Engineer: A lone lysine sits on a helix at this site, among small side chains, leucines and a couple of acids. The target is a bacterial DUF2241 domain-containing protein: MVAETDLTVLLKNLNPVASSENYVFTTLPANKLTNTLVSAAKGMFQEREGTTLILPLAAAKQAELQFEGCYRCITCEVHSSLEAVGMTAAMSSALGKAGISANVVAAYYHDHIFVPFENVDLALEVLASLSH

The starting binder is a nanobody: QVQLVETGGGLVQAGGSLRLSCAASGNGIRLYEFGWFRQAPGKQRELVAAIYPSGRTYYADSVKGRFTISRDNTKGSVYLQMNSLKPEDTAVYYCAAERIVSIDDKERYWGRGTQVTVSS

The predicted pose of the binder on its target:
């Protein structure tokens, strides 16, 4: 599938889809990562202070990890180029203006946006409004 | 476009309370940020409180703990509950609205204002 770079076309075709699962952000030292946690993680990011894990809520509870908040993942199904200009900024700005705390992950194929679970419906409405 | 009409202003003694109301009409009210601004004679208009579509709020330091902003999207209403009023709160209070999604242009809509006078 060919990645899209025209901002207007990208915004019209975002097709945001919310996850059914709840996610949490947590961190662990690298020497405390287990195969179970790595396999369960939706995402990982290595930082100087430890490795960030984006985990299903159930997995984090089962591992007795500390975390704050509870998020849903909104995946924008449009395939965007990593070179595309403006799409992440437009989404982040709109969500911020709505008062929604958003954590954006611009992955290889899609942008993923983690929002507090209570804001997921509003976030979908905000993202849909970008096509207008 | 949004039309805004403020009510609830008046004269009140220091230490008293007032509740301002802003009737907002227009399409897509859910996607607007609302705010209350005030302007005292000879001063610039200043933001007093704001409320996002999510319900998250902002307050200027001068009113924190005394004023509460709220919104009712079903009725299209925005409120400012003002408690422990001080003479320095005397001003014309304006309701403002701004659509959160604008790629090219942002435009803020204003009401006509309602006078609040706090006597000592």
């Amino acid at each position: 599938m060919v990645a899209e770079t025209d901002l207007t076309v990208l915004l019209k075709n975002l097709n945001p889809v919310a996850s059914s699962e709840n996610y949490v952000f947590t961190t662990l030292p690298a020497n405390k990562l287990t195969n179970t946690l790595v396999s369960a993680a939706k995402g990982m990011f290595q930082e100087r202070e430890g490795t960030t894990l984006i985990l299903p809520l159930a997995a984090a509870k089962q591992a007795e990890l500390q975390f704050e908040g509870c998020y849903r993942c909104i995946t924008c199904e449009v395939h965007s180029s990593l070179e595309a200009v403006g799409m992440t900024a437009a989404m982040s700005s709109a969500l911020g203006k709505a008062g929604i705390s958003a954590n954006v992950v611009a992955a290889y194929y899609h942008d993923h946006i983690f929002v507090p679970f209570e804001n997921v419906d509003l976030a979908l409405e905000v993202l849909a409004s970008l096509s207008h | 476009q949004v039309q805004l009409v403020e009510t609830g202003g008046g004269l009140v003694q220091a230490g008293g309370s007032l509740r301002l109301s802003c009737a907002a009409s227009g399409n897509g009210i859910r996607l607007y940020e609302f705010g209350w601004f005030r302007q005292a004679p000879g001063k610039q208009r200043e933001l007093v409180a704001a409320i996002y579509p999510s319900g998250r709020t902002y307050y200027a330091d001068s009113v924190k703990g005394r004023f509460t902003i709220s919104r009712d999207n079903t009725k299209g209403s925005v409120y400012l509950q003002m408690n422990s009023l001080k003479p320095e709160d005397t001003a014309v209070y304006y309701c403002a609205a701004e659509r959160i999604v604008s790629i090219d242009d942002k435009e803020r809509y204003w009401g006509r204002g309602t006078q609040v006078t706090v006597s000592s």

How should I read the results?

Analyst: Every structure and outcome here is computed, and none is measured. Numbering runs sequentially along each chain, not by an antibody scheme. Each variant is compared with the reference, the best design so far.

Engineer: Take L to V at position 31 in CDR1, with S to V at position 54 in CDR2. The leucine rests on target E125, and the serine hydrogen-bonds to the backbone of target A98 and G99.

Analyst: The pair is predicted to be beneficial and becomes the reference. V31 adds target V126, while V54 gives up the hydroxyl's bonds but keeps a backbone bond to A98. Binder E33 and E98 now form salt bridges with the lysine, K97. Compact side chains may seat the loops better, though neither change can be credited alone.

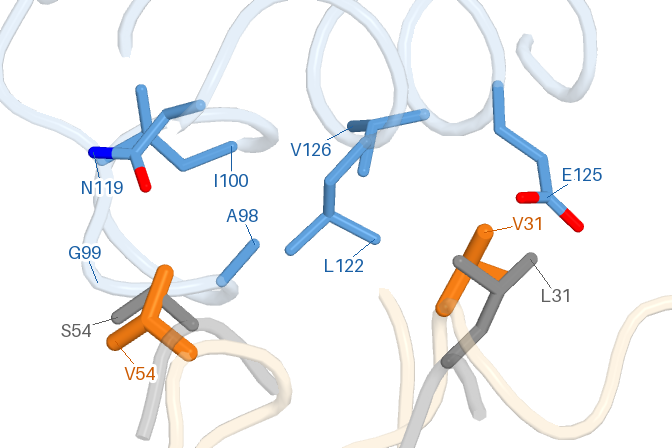
L to V at position 31 and S to V at position 54 near target A98, G99, E125 and V126, with old side chains gray, new ones orange and target residues blue. Here and below, any dashes link polar atoms that lie close in one sampled model; the discussion ignores those that don't recur across predictions.

Engineer: What about R to H at position 30, where the arginine forms a salt bridge with target E125?

Analyst: That is predicted to weaken binding sharply, and no reliable complex emerges. Histidine is shorter and mostly uncharged, so it probably cannot replace that bridge.

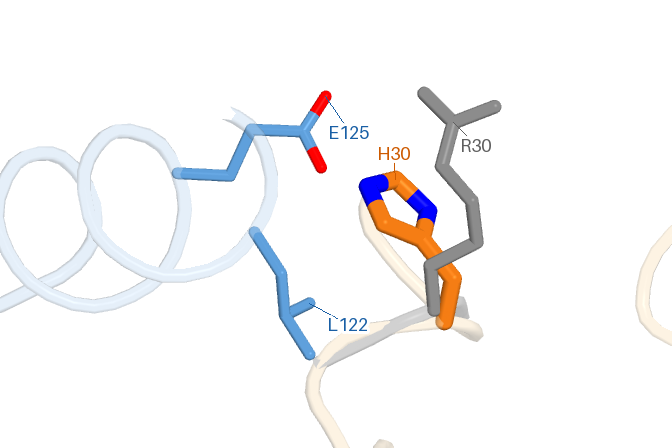
R to H at position 30, with target L122 and E125.

Engineer: And G to T at position 28, with Y to Q at position 52? The glycine grazes target E125, and the tyrosine skims target K97, A98 and G99.

Analyst: Together they are expected to enhance affinity, and both carry forward. T28 has no steady partner, but Q52 lies against A98 and hydrogen-bonds to the K97 backbone. A flexible amide plausibly suits this helix end, although the two effects are not separated.

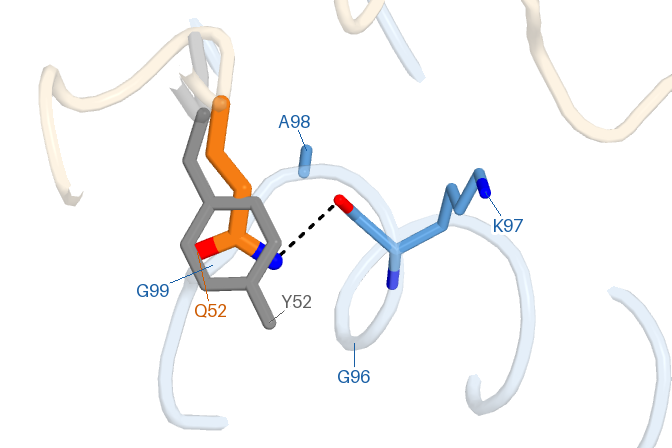
Y to Q at position 52, with target G96, K97, A98 and G99.

Engineer: Consider R to T at position 30 and E to Q at position 98. They pair with target E125 and K97, respectively.

Analyst: The prediction is strongly deleterious, with no dependable docking. Two salt bridges lose a charged partner at once, a likely cause, but their shares are unknown.

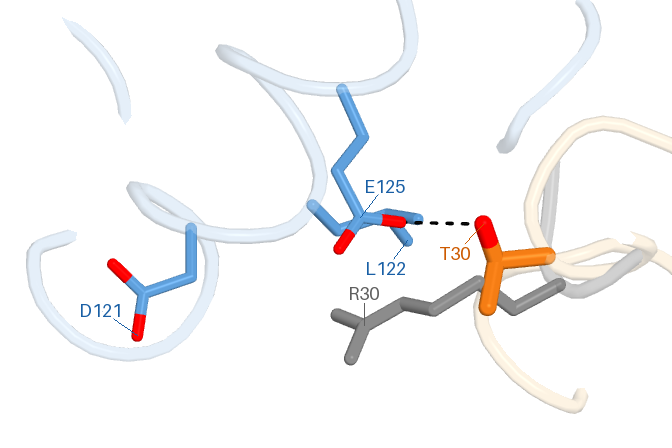
R to T at position 30, with target D121, L122 and E125.

Engineer: Suppose we take V to S at position 54, and I to Y at position 100 in CDR3. The valine covers target A98 and G99; the isoleucine lies on target S93, A94 and K97.

Analyst: Affinity is expected to fall substantially. The serine regains its hydrogen bonds, but the tyrosine holds only K97, and binder E33 loses its salt bridge. The ring may disturb the groups around the lysine, though the serine could also contribute.

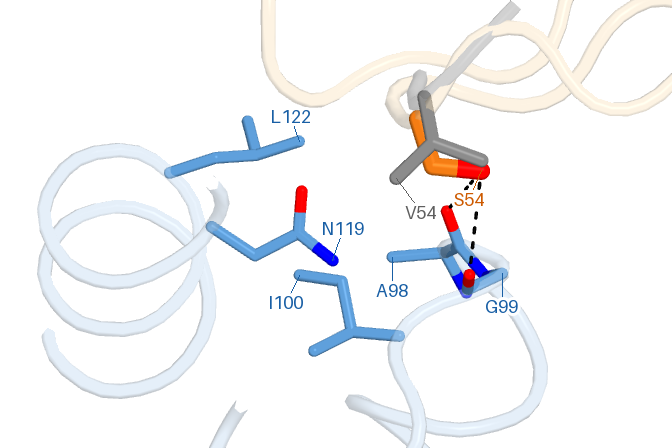
V to S at position 54, with target A98, G99 and L122.

Engineer: How does V to L at position 54 fare, starting from those same A98 and G99 contacts?

Analyst: It is predicted to weaken binding greatly. Leucine keeps the backbone bond but packs against the target's I100 and L122 instead, and binder P53 loses L122. The longer side chain seems to displace its neighbour.

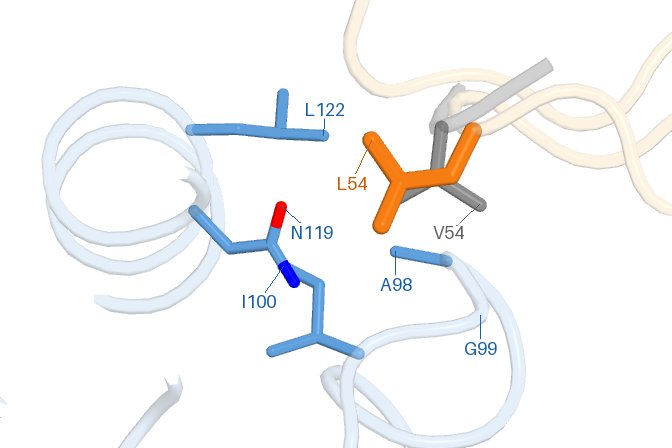
V to L at position 54, with target A98, G99, I100 and L122.

Engineer: Take Q to F at position 52 with V to W at position 101. The glutamine bonds to target K97's backbone, and the valine touches target S131, with a bond between their backbones.

Analyst: This variant is predicted to be highly deleterious and finds no convincing placement. Phenylalanine cannot make the amide's hydrogen bond, and tryptophan may be too bulky; either could be responsible.

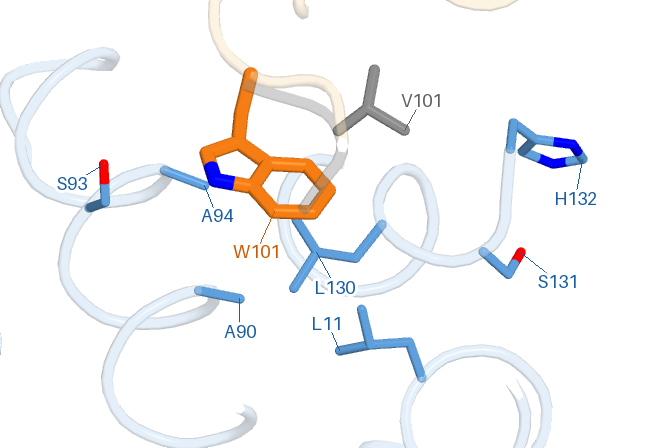
V to W at position 101, with target L130, S131 and H132.

Engineer: What of E to Q at position 98 with R to N at position 99? The glutamate pairs with target K97, and the arginine hydrogen-bonds to target S129 and H132.

Analyst: They are expected to reduce affinity drastically, and the model cannot place the binder with confidence. Neutral amides probably lack the charge or reach for those links, but neither change is isolated.

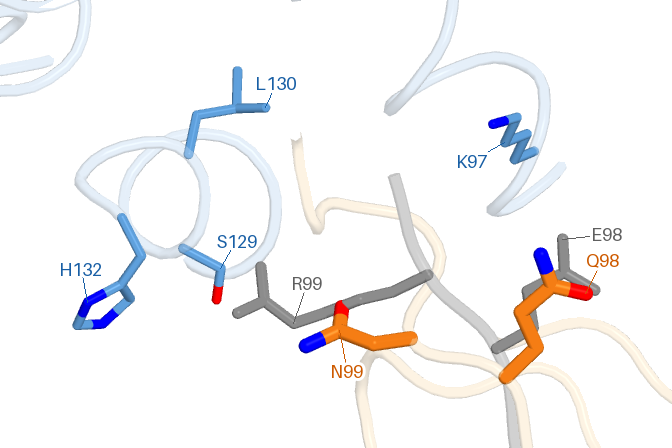
E to Q at position 98 and R to N at position 99, with target K97, S129 and H132.

Engineer: Then T to I at position 28, with Q to Y at position 52? The threonine has no stable contact, while the glutamine holds target K97 and A98.

Analyst: The combination is predicted to be deleterious. I28 only brushes target E125 and S129, and Y52 rests on G99 without the K97 backbone bond. Losing that bond is a plausible cost.

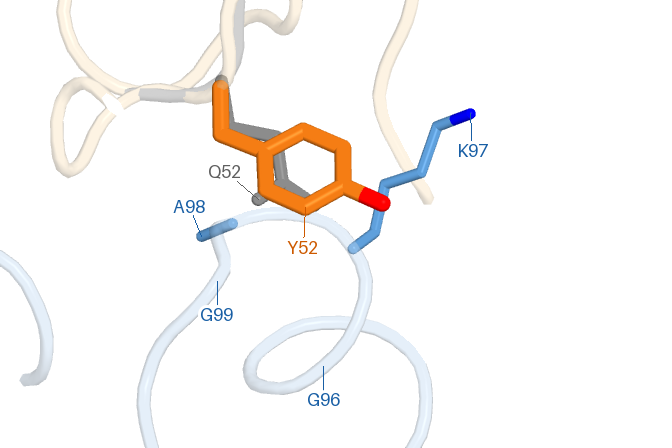
Q to Y at position 52, with target K97, A98 and G99.

Engineer: And T to N at position 28, replacing that same unengaged threonine?

Analyst: It is predicted to strengthen binding and joins the reference. Asparagine has no steady contact either, though binder R30 now also packs against target L122. An effect on CDR1's shape is possible, but the contacts do not settle it.

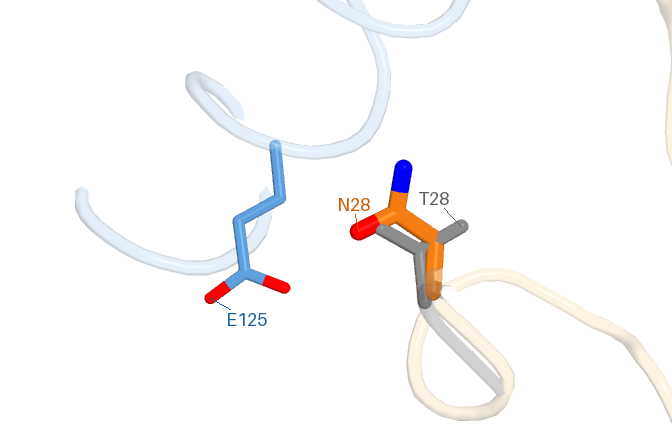
T to N at position 28, with target E125.

Engineer: What happens with S to V at position 102? The serine lightly touches target L7, L11, A90, L130 and S131.

Analyst: A large loss of affinity is expected. Valine only grazes L7, T8 and L130, and binder V101 loses its backbone bond to S131. A branched side chain may fit this turn poorly.

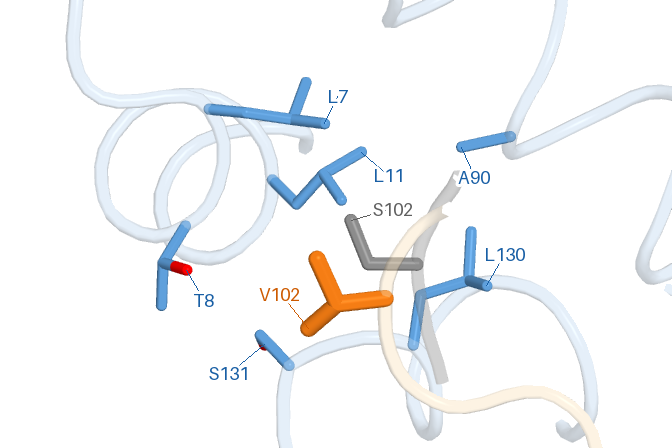
S to V at position 102, with target L7, T8, L11 and L130.

Engineer: How about V to M at position 101, where the valine sits against target S131?

Analyst: Binding is predicted to weaken. The backbone bond survives, but methionine packs on target H132 instead, and binder R30 loses L122. The extra length perhaps shifts the binder.

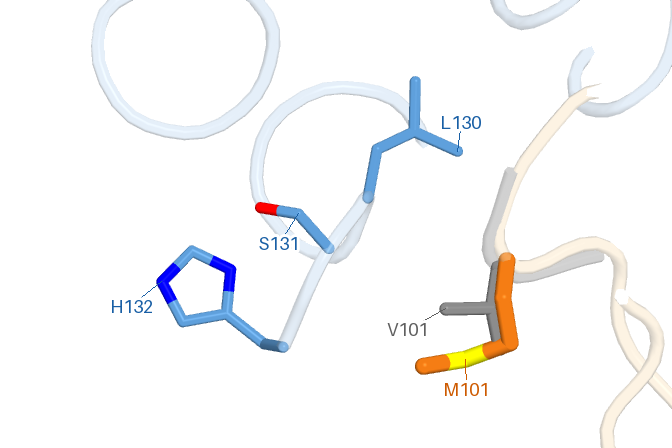
V to M at position 101, with target L130, S131 and H132.

Engineer: Consider Q to Y at position 52 with S to D at position 102. The glutamine bonds to target K97, and the serine skims the patch around target L7 and L11.

Analyst: These are predicted to be severely deleterious, leaving no trustworthy complex. The amide's bond is unavailable, and a charge beside leucines may add a further penalty.

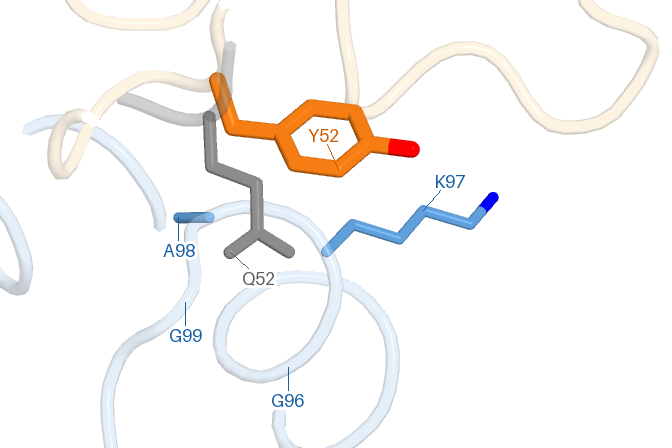
Q to Y at position 52, with target G96, K97, A98 and G99.

Engineer: And S to Y at position 102, against that same lightly touched patch?

Analyst: It is expected to reduce affinity markedly. Tyrosine does pack against target L11, but binder V101 again loses its bond to S131. Bulk here probably pushes the loop out of position.

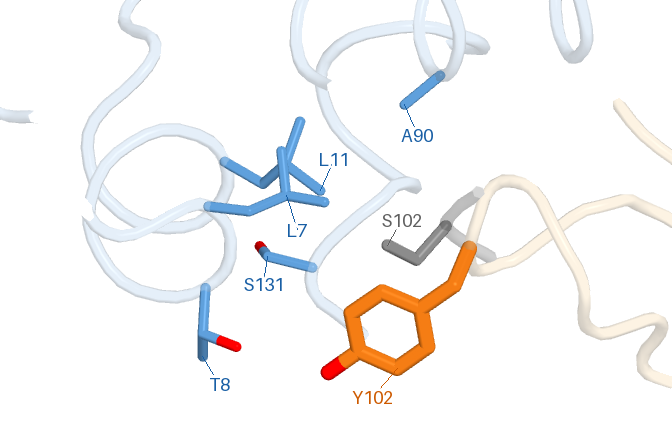
S to Y at position 102, with target L7, L11 and S131.

Engineer: What about I to V at position 100, where the isoleucine spans target S93, A94 and K97?

Analyst: The predicted weakening is large. Valine shifts onto K97, A98 and V126, and despite new contacts from binder N28 and V101, binder E33 loses its salt bridge. One carbon fewer seems enough to reseat CDR3.

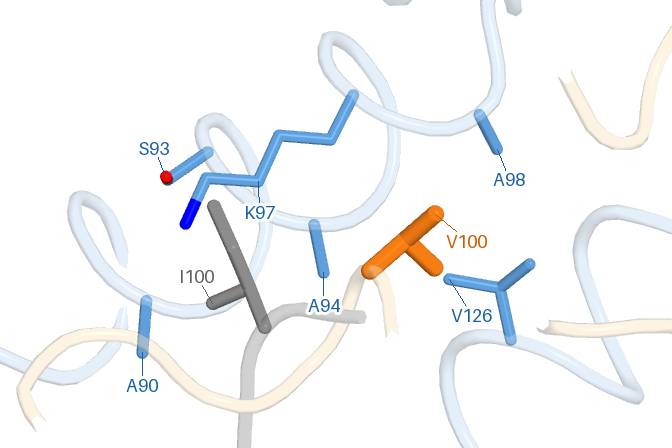
I to V at position 100, with target S93, A94, K97, A98 and V126.

Engineer: Take I to N at position 100 with S to G at position 102. The isoleucine covers target S93, A94 and K97; the serine brushes L7 and its neighbours.

Analyst: That is predicted to be neutral, so the reference stands. N100 hydrogen-bonds to S93 and still touches K97, G102 grazes A90 and S93, and binder I103 gains target G86. These may offset the lost bonds to target S131 and H132, so the S131 bond appears replaceable.

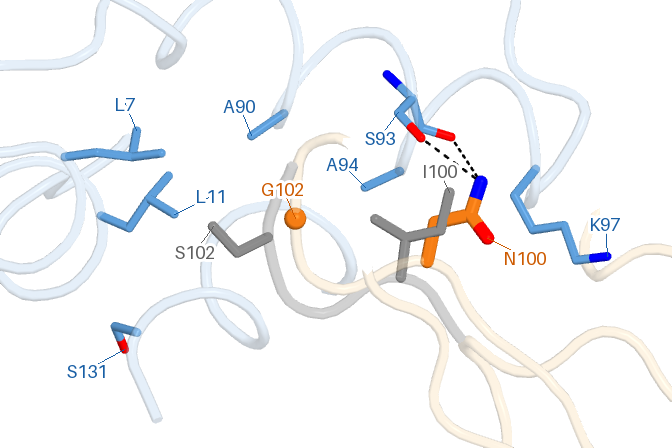
I to N at position 100 and S to G at position 102, with target A90, S93, K97 and S131.

Engineer: And E to M at position 33, whose glutamate forms a salt bridge with target K97?

Analyst: Reduced affinity is expected. Methionine scarcely reaches the lysine, and binder E98, R99 and I100 each lose a contact. The charge likely helps hold this whole cluster in place.

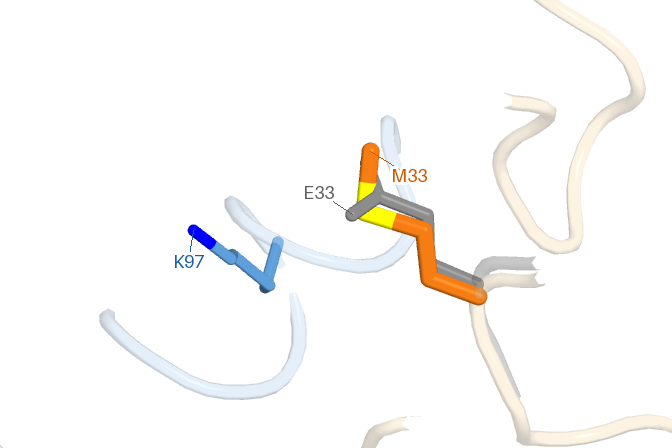
E to M at position 33, with target K97.

Engineer: What about Q to N at position 52, where the glutamine touches target A98 and bonds to K97's backbone?

Analyst: The change is predicted to be deleterious. Asparagine keeps A98 but loses the hydrogen bond, probably because it is one carbon too short.

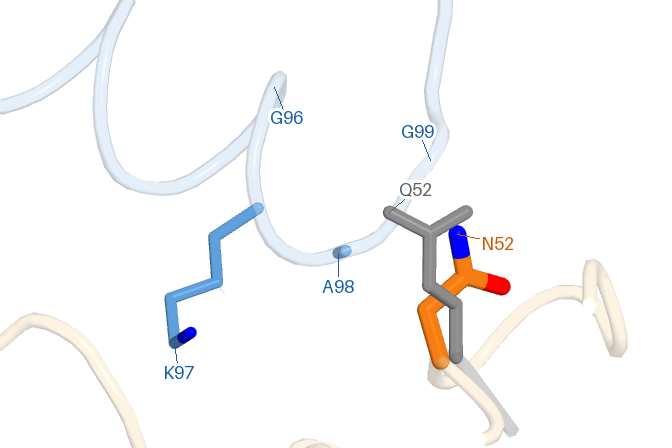
Q to N at position 52, with target K97 and A98.

Engineer: Which design comes out best overall?

Analyst: The one carrying N28, V31, Q52 and V54. It is predicted to bind far more strongly than the start, with moderate confidence in the interface: QVQLVETGGGLVQAGGSLRLSCAASGNNIRVYEFGWFRQAPGKQRELVAAIQPVGRTYYADSVKGRFTISRDNTKGSVYLQMNSLKPEDTAVYYCAAERIVSIDDKERYWGRGTQVTVSS

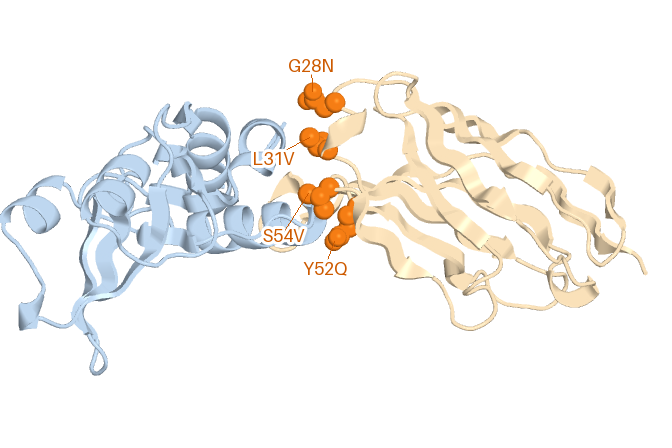
The final complex, with the target pale blue, the binder pale orange and side chains that differ from the start as orange spheres.

Engineer: So what does this target want from a binder?

Analyst: The predictions favor glutamates at binder positions 33 and 98 around target K97, and arginine at 30 against target E125. Arginine at 99 reaches the target's C-terminus, although neither 98 nor 99 is changed alone. Glutamine at 52 has the length to bond to K97's backbone. Compact valines suit 31, 54 and 101, and asparagine is favored at 28 for unclear reasons.

Position 100 does best keeping contact with target S93 and K97, through isoleucine or, alongside glycine at 102, asparagine. The predictions argue against removing the paired charges, lengthening 54 or 101, putting a ring or shorter amide at 52, and placing anything larger than serine at 102.